# An antibody Fv against a UPF0033 domain protein

The surface that this antibody covers on its target, a UPF0033 domain-containing protein from Acetobacteraceae, consists of a short loop bearing cysteine and proline and the neighbouring helices, where nonpolar and charged side chains mingle.

Target sequence: MRRRRRAVHHAAMSETTLDVQGLTCPLPVLKANKALRSLPPGAKLVVLATDPASVKDFQAYSRETGHALVGFSESAGLYRFTLRKREEAKDAVAEPPG

Starting Fv: VH: EVQLVQSGAEVKKPGESLKISCKGSGYNIIYHVIGWVRQMPGKGLEWMGIIFQVFSLLRYSPSFQGQVTISADKSITTAYLQWSSLKASDTAMYYCARYNVTDDQIGYDLWGQGTLVTVSS VL: DIVMTQTPLSSPVTLGQPASISCRSSQSVELSPNIYLLSWLQQRPGQPPRLLIYEASNRASGVPDRFSGSGAGTDFTLKISRVEAEDVGVYYCMQLLQHPFTFGGGTKVEIK

Structure prediction before any mutation:
């Protein structure tokens, strides 16, 4: 049987897990944003959360930043979000003052 | 100088609308995470809600859900608190405060000077 | 909601004497082992609140060392080792673990 750990090494290089269970707004999104800054475009971040408001928060976060919310599941109060790092050169959240 | 500056005091009549502001300076806009707090005359502090300005993340206290609107202007480091129709019971001091999320210092570490709102016929 | 109960309601103190303020939460405010999301705020007359203590026991920047916070679980204490005239005001505990964030009812410290 082929061990998945070798193939998962490349998937792990493109998929990082962030545990923010027990944290409430704004901490889950702030920590996810910090984690995404260190990832290359196209890489995935899996976020584990327990705050029910995280669903709306990560939807808003995805809309404001352009990082794609490509996965979502919930089981027994555990939320799992999968975000894909946007392609760069688009600064959707940084505009000069009017 | 890291500070929060709120808009000036307001004297209003019941039924009028109002929007008050909280402008932050001296820190990166990504840390502009603002809570609003009400203090009724002679009373304690009540948390109204929080907005993470850059990402438009918003939460209300259940006691204030549907009673006020919290918003932000992403082009400037400013959060707002707004009523569509003021009541005499909205007479209070309103504070904004920054929710510090850096490293090991979680808390409301920076407070605005307050905006006194007086609603009377 | 986590209810925060402060005692005493009022604490008249002779200048230079200690003051002790209690805050009890209706449930734990522990974020992680030995980290409690409990703040103490001071509100001097006519002024906005000011952060004194974060995470139950850490003094905020610029806060004199006569202020100390302690406690664990659901029971927390703010102590002023020697009350000075500038310490007059209302002190609030606040939990930051769960929304809605909630304050204690306040304790007025005054000079007798």
């Amino acid at each position: 049987m082929r061990r998945r750990r070798r193939a998962v090494h490349h998937a792990a290089m493109s998929e990082t897990t962030l545990d923010v269970q027990g944290l409430t707004c704004p901490l889950p999104v702030l920590k996810a944003n910090k984690a995404l800054r260190s990832l290359p475009p196209g890489a995935k971040l899996v976020v584990l959360a327990t705050d029910p408001a995280s669903v709306k928060d990560f939807q808003a976060y995805s809309r404001e930043t352009g990082h794609a919310l490509v996965g979502f599941s919930e089981s027994a109060g555990l939320y799992r979000f999968t975000l894909r790092k946007r392609e760069e050169a688009k600064d959707a959240v940084a505009e000069p003052p009017g | 100088e890291v500070q929060l500056v709120q808009s000036g005091a307001e004297v209003k009549k019941p039924g009028e609308s109002l929007k008050i502001s909280c402008k932050g300076s001296g820190y990166n806009i990504i840390y502009h995470v603002i809570g609003w707090v009400r203090q009724m005359p002679g009373k304690g502090l009540e948390w109204m809600g929080i907005i993470f300005q850059v990402f438009s993340l918003l939460r209300y206290s259940p006691s204030f859900q549907g009673q006020v609107t919290i918003s932000a202007d992403k082009s400037i480091t400013t959060a707002y608190l707004q009523w569509s129709s003021l009541k005499a019971s909205d007479t209070a001091m309103y504070y904004c405060a920054r929710y510090n999320v850096t490293d090991d210092q979680i808390g409301y570490d920076l407070w605005g000077q307050g905006t006194l709102v007086t609603v009377s016929s | 909601d986590i209810v925060m109960t402060q005692t005493p309601l009022s604490s008249p103190v002779t200048l230079g004497q200690p003051a002790s303020i209690s805050c009890r939460s209706s449930q734990s405010v522990e974020l992680s082992p030995n980290i409690y999301l409990l703040s103490w705020l001071q509100q001097r007359p006519g002024q906005p609140p000011r952060l004194l203590i974060y995470e139950a026991s850490n003094r905020a920047s610029g806060v004199p060392d006569r202020f100390s916070g302690s406690g664990a679980g659901t029971d927390f204490t703010l102590k002023i080792s020697r009350v000075e005239a500038e310490d007059v005001g209302v002190y609030y505990c606040m939990q930051l673990l769960q929304h809605p964030f909630t304050f204690g009812g306040g304790t007025k410290v005054e000079i007798k």

Nothing here is measured in a laboratory: every structure and outcome is a computed prediction. Binder residues carry H: or L: for the heavy or light chain, and target residues have no prefix. Numbering is sequential along each chain. Each variant is built on the reference, the best design so far.

## CDR-H2 and CDR-L3

The first variant is H:I30L/H:S56G/H:L57H/H:R59I. Originally H:I30 grazes N33, H:S56 hydrogen-bonds to E64, H:L57 rests against C25, V29 and D57, and H:R59 forms salt bridges with D51 and D57. The predicted grip loosens. No reliable pose emerges, so the disturbance of three CDR-H2 contact residues is only a plausible cause.

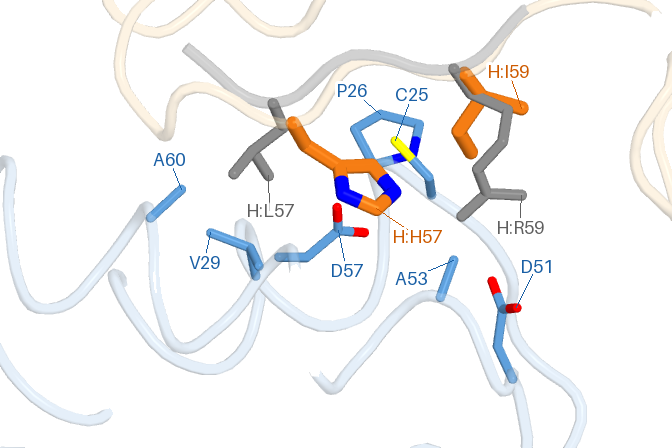
H:L57H and H:R59I are laid onto the earlier pose near C25, V29, D51 and D57, with old side chains gray, new ones orange and target residues blue. Only one of the repeated predictions is pictured each time, with dashes for its possible hydrogen bonds; the discussion ignores those that don't recur across predictions.

L:L97K replaces a leucine whose backbone hydrogen-bonds to T24. Predicted affinity increases, and this variant becomes the reference. The lysine lies against L23 and hydrogen-bonds to the backbone of G22, while H:D104 gains a salt bridge with K31. Lysine probably suits this loop because its nonpolar stem ends in a donor for backbone carbonyls.

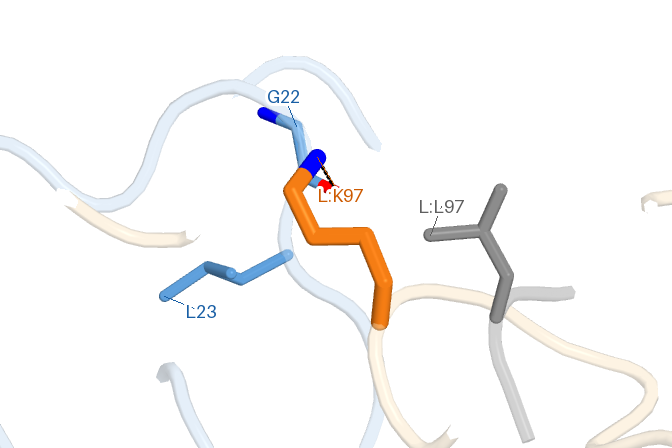
L:L97K is shown beside G22 and L23.

H:L57G/H:V101P/L:L37I/L:F101M alters the leucine on C25, V29 and D57 and the valine on L30; the two light-chain residues only skim the stretch from T24 to L27. The computed affinity goes down. In a shifted pose, glycine scarcely reaches D57, proline and isoleucine make no lasting contact, and methionine stays marginal. Lost nonpolar packing is a likely contributor.

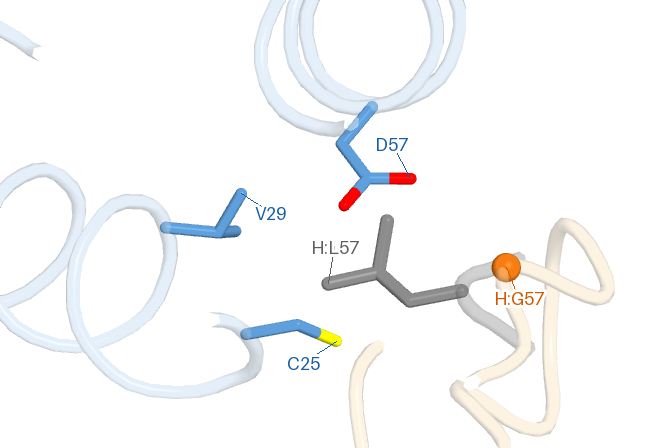
H:L57G is shown with C25, V29 and D57.

## The helical face and its borders

In H:I30T/H:F55Y/H:Y99F/L:K97L, the light-chain lysine on G22 and L23 reverts to leucine. Beforehand, H:I30 brushes P96, H:F55 sits among V29, N33, Y61 and T65, and H:Y99 covers P26. Against the reference, the variant loses on predicted affinity. H:Y55 adds a hydrogen bond to N33, H:F99 also reaches L27, and H:T30 remains peripheral, but the bond to G22 disappears. Undoing the lysine probably explains part of the loss.

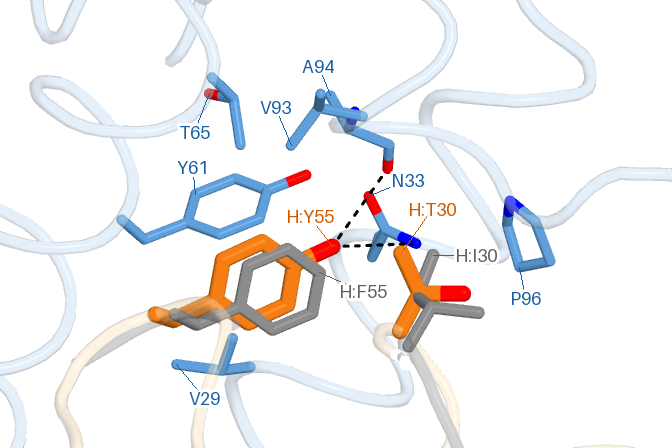
H:F55Y and H:I30T appear with V29, N33, Y61, T65 and P96.

H:I50V/H:R59L/H:D104Y shortens an isoleucine on P26 and removes two charges: H:R59 pairs with D57 and touches C25 and A53, while H:D104 pairs with K31 and K34. The binder is expected to bind less avidly. The pose moves, valine and tyrosine find no stable partners, and leucine keeps only C25. Lost packing and lost charge pairing could each contribute.

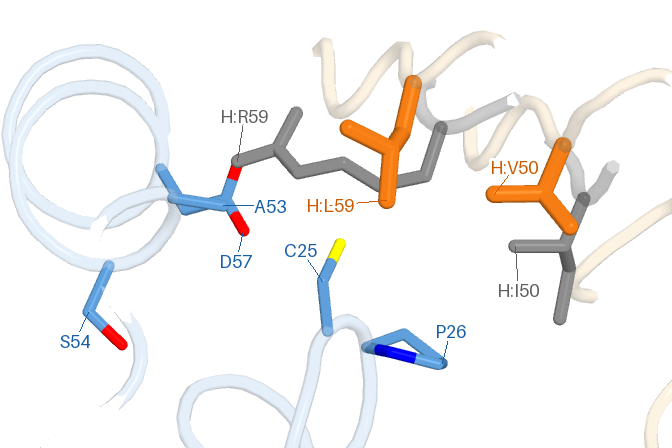
H:R59L and H:I50V appear with C25, P26, A53 and D57.

H:V54I/H:F55L/H:R59T/L:L31I changes a valine at the edge of E64, the phenylalanine among V29, N33, Y61 and T65, the arginine on D57 and a leucine on L23. Per the model, it probably impairs recognition. Both isoleucines keep their predecessors' contacts, but in the shifted pose H:T59 disengages and H:L55 lies on A60, Y61 and E64. Leucine may be unable to span the site as the ring does.

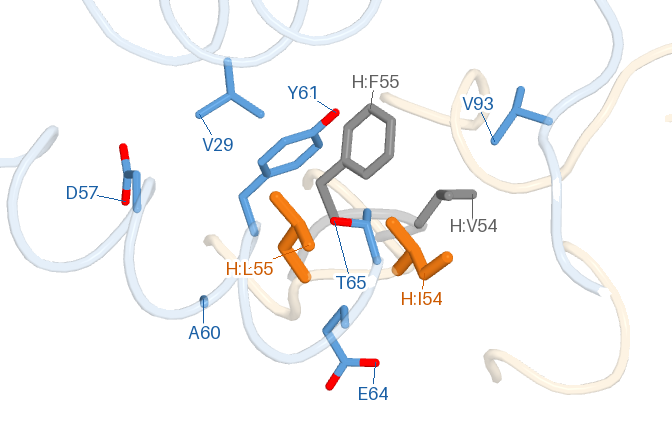
H:F55L and H:V54I are shown near V29, A60, Y61 and E64.

H:F55Y alone adds a hydroxyl to the ring that contacts V29, N33, Y61 and T65. The modelled grip is thereby loosened. Tyrosine retains those neighbours and hydrogen-bonds to N33, while H:D103 gains a salt bridge with K34 and H:D104 loses its own with K31. The contacts offer no clear explanation, though the new bond may at best repay the cost of stripping water from the hydroxyl.

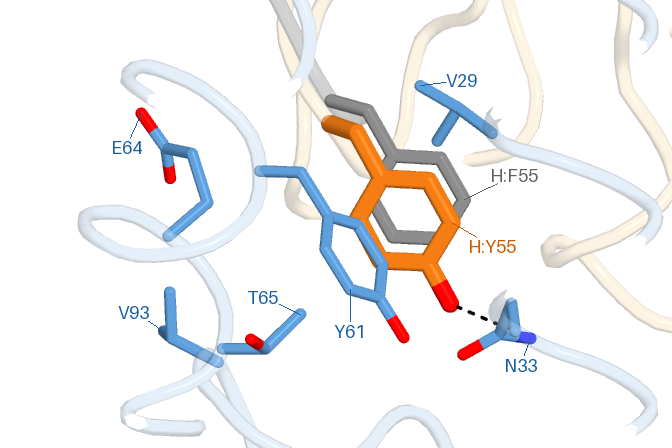
H:F55Y is shown among V29, N33, Y61 and T65.

## CDR-H1 and the ring of contacts around P26

H:I30P/H:I50M/H:S56T replaces residues that respectively brush P96, rest on P26 and hydrogen-bond to E64. Predicted affinity is about maintained, and the reference stays. Methionine covers both C25 and P26, threonine only grazes E64, and proline has no persistent contact. A packing gain may offset the lost bond, or each change may matter little.

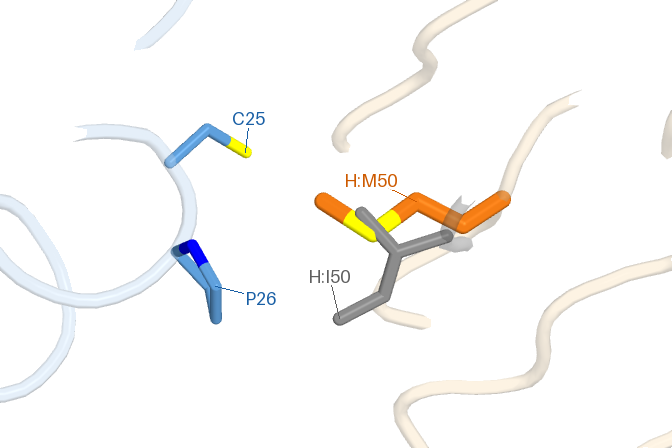
H:I50M is shown beside C25 and P26.

H:I30Y puts a large aromatic residue where isoleucine lightly touches P96. The computed affinity falls. The model gives no dependable pose, so contacts cannot explain the result; the ring may simply be too bulky here.

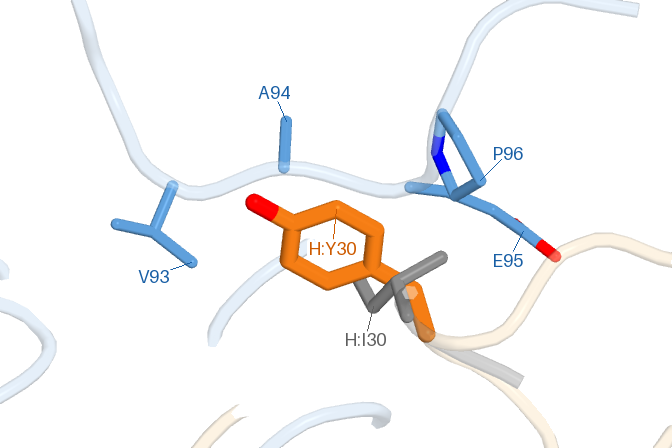
H:I30Y is laid onto the earlier pose near V93, A94, E95 and P96.

H:F55L/H:Y99I/L:K97D removes the ring between V29 and Y61 and the ring on P26, and reverses the charge beside G22. The variant loses to the reference on modelled affinity. As the pose shifts, H:L55 lies on Y61 and E64, H:I99 moves to L27, and L:D97 hardly meets the loop. Aspartate cannot donate lysine's hydrogen bond, which probably compounds the loss of aromatic packing.

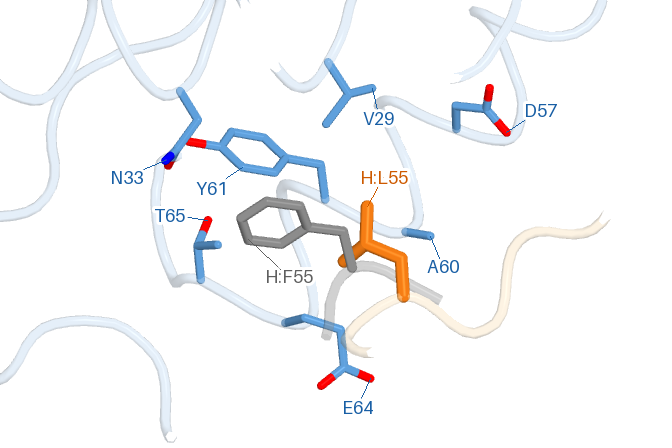
H:F55L appears with V29, N33, Y61 and E64.

H:F52L/H:Q105M/L:S32E/L:Q98L changes a phenylalanine on P26 and three peripheral residues: H:Q105 skims K31, L:Q98 skims G22 and T24, and L:S32 has no regular partner. The binder is predicted to bind far more avidly, and all four mutations enter the reference. The pose adjusts, bringing H:L52 onto L30, H:V33 onto P26, H:I50 onto C25 and H:F55 onto V93, although the H:D104 salt bridge with K31 is lost. The other new residues make little or no contact. The smaller leucine may let the heavy chain settle better, but no variant isolates it.

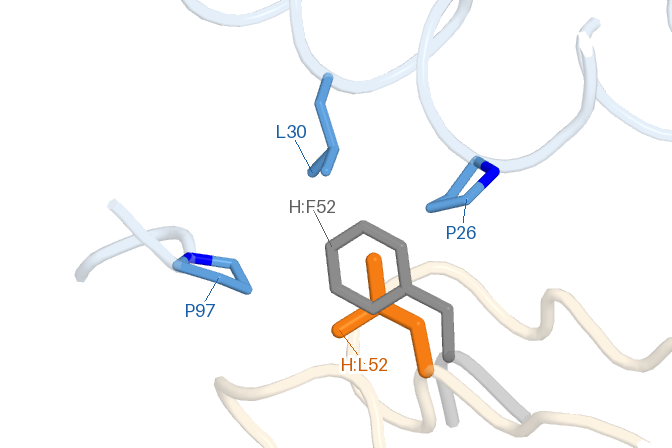
H:F52L is shown with P26, L30 and P97.

## CDR-H2 along the helix bearing D57 and E64

H:L52V/H:V54Y/H:F55S/H:T102L alters the leucine on L30, a valine near E64 and V93, the ring between V29 and Y61, and a threonine without lasting contact. The predicted hold on the target slackens. The Fv adopts a different pose, with H:V52 on P26, H:Y54 along A60, Y61 and E64, and both H:Y54 and H:S55 hydrogen-bonded to D57. In this combination, a ring one position earlier apparently cannot stand in for H:F55.

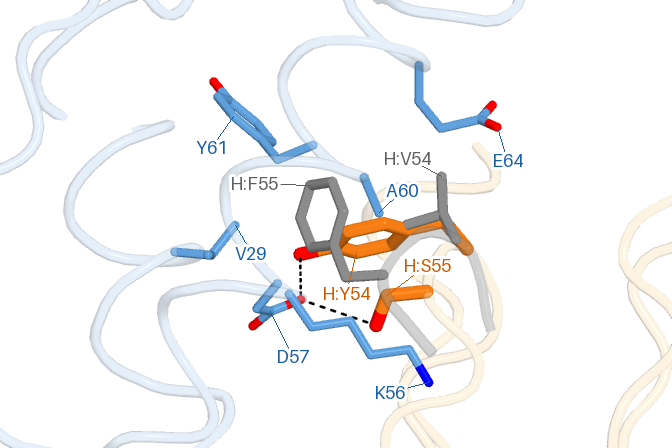
H:F55S and H:V54Y appear near D57, A60, Y61 and E64, with the old binder laid onto the new pose.

H:F55Q exchanges only the ring, which touches V29, N33, Y61, T65 and V93, for a flexible amide. Predicted affinity decreases sharply. No trustworthy pose remains, suggesting that nonpolar packing here anchors the interface.

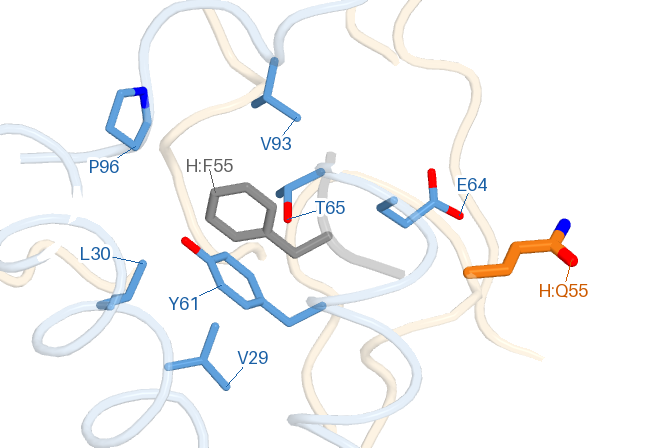
H:F55Q is laid onto the earlier pose among V29, Y61, T65 and V93.

H:S56Y enlarges the serine that hydrogen-bonds to E64. The affinity prediction moves down. Tyrosine still lies against E64 but makes no hydrogen bond. Since the threonine-containing variant gives up that bond without a net penalty, bulk may matter as well.

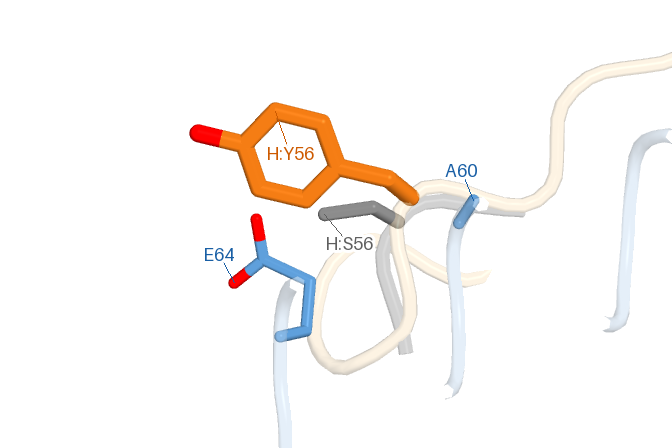
H:S56Y is shown beside A60 and E64.

H:R59Q/L:L98Q/L:F101Q installs three glutamines. The arginine touches C25 and A53 and pairs with D57, but also lies close to the positive K56; L:L98 and L:F101 only graze T24 and C25, respectively. The variant wins on predicted affinity and becomes the reference. H:Q59 keeps C25, L:Q98 still grazes T24, and L:Q101 has no stable contact. In the shifted pose, the H:L58 backbone hydrogen-bonds to K56 and L:H99 meets T24. Relief of repulsion from K56 may help, yet the other variants with a neutral residue at H:59 all lose, and none separates this position from accompanying mutations.

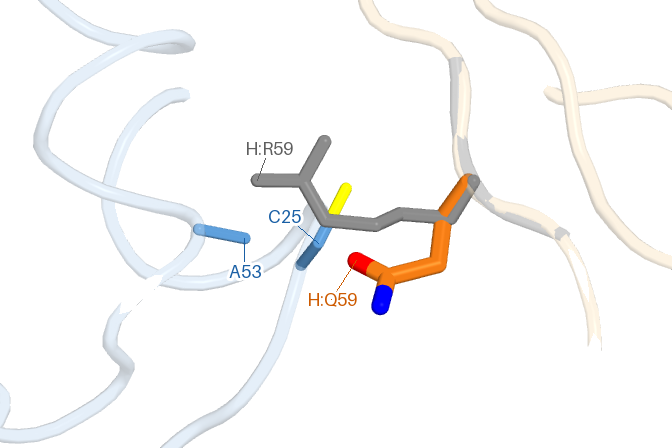
H:R59Q appears with C25 and A53, with the old binder laid onto the new pose.

H:F55Y is now made in this reference, where the ring again contacts V29, N33, Y61 and T65. The binder is expected to bind about as before, so phenylalanine stays. Tyrosine hydrogen-bonds to N33 and keeps Y61 and T65 but leaves V29, apparently an even trade. The mutation's earlier cost thus seems to depend on its surroundings.

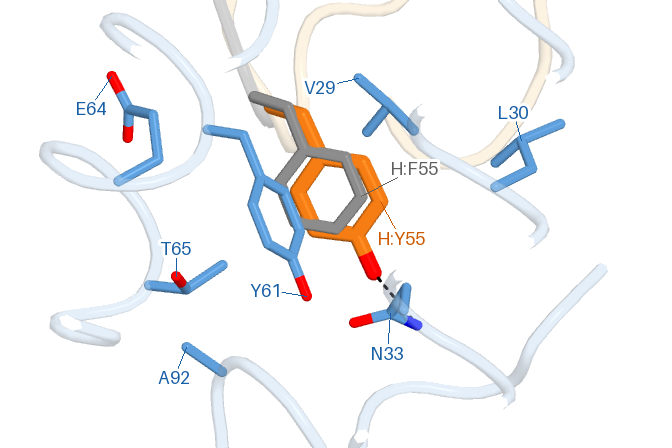
H:F55Y is shown with V29, N33, Y61 and T65.

## The whole interface

The best design carries H:F52L/H:R59Q/H:Q105M/L:S32E/L:L97K/L:F101Q. It is predicted to bind far better than the starting Fv, through a confidently modelled interface.

Final Fv: VH: EVQLVQSGAEVKKPGESLKISCKGSGYNIIYHVIGWVRQMPGKGLEWMGIILQVFSLLQYSPSFQGQVTISADKSITTAYLQWSSLKASDTAMYYCARYNVTDDMIGYDLWGQGTLVTVSS VL: DIVMTQTPLSSPVTLGQPASISCRSSQSVELEPNIYLLSWLQQRPGQPPRLLIYEASNRASGVPDRFSGSGAGTDFTLKISRVEAEDVGVYYCMQLKQHPQTFGGGTKVEIK

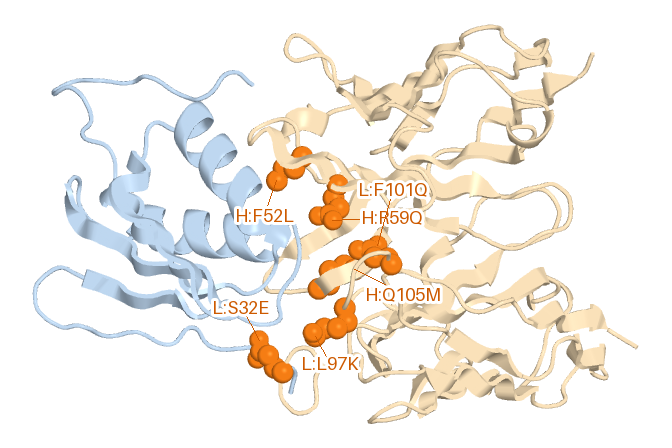
The final complex shows the target in pale blue and the binder in pale orange, with side chains that differ from the start as orange spheres.

The predictions favor, most clearly, an aromatic ring at H:55 against V29, N33, Y61 and T65. Phenylalanine serves best, tyrosine at most equals it, and glutamine is very costly. Beside it they favor a small hydrogen-bond donor at H:56 for E64 and, on evidence from combined mutations only, leucine at H:57.

The patch formed by C25, P26, L27 and L30 takes nonpolar or aromatic cover from H:V33, H:I50, H:Y99 and H:V101, with H:D103 pairing with K34 nearby. The loop backbone takes hydrogen bonds from L:H99 and from L:K97, the only substitution predicted to help on its own. Leucine at H:52 and glutamine at H:59 are favored as members of their groups, and a salt bridge to D57 appears dispensable.

The predictions disfavor tyrosine at H:30 or H:56, and combinations that remove the ring at H:55, the leucine at H:57 or the lysine at L:97.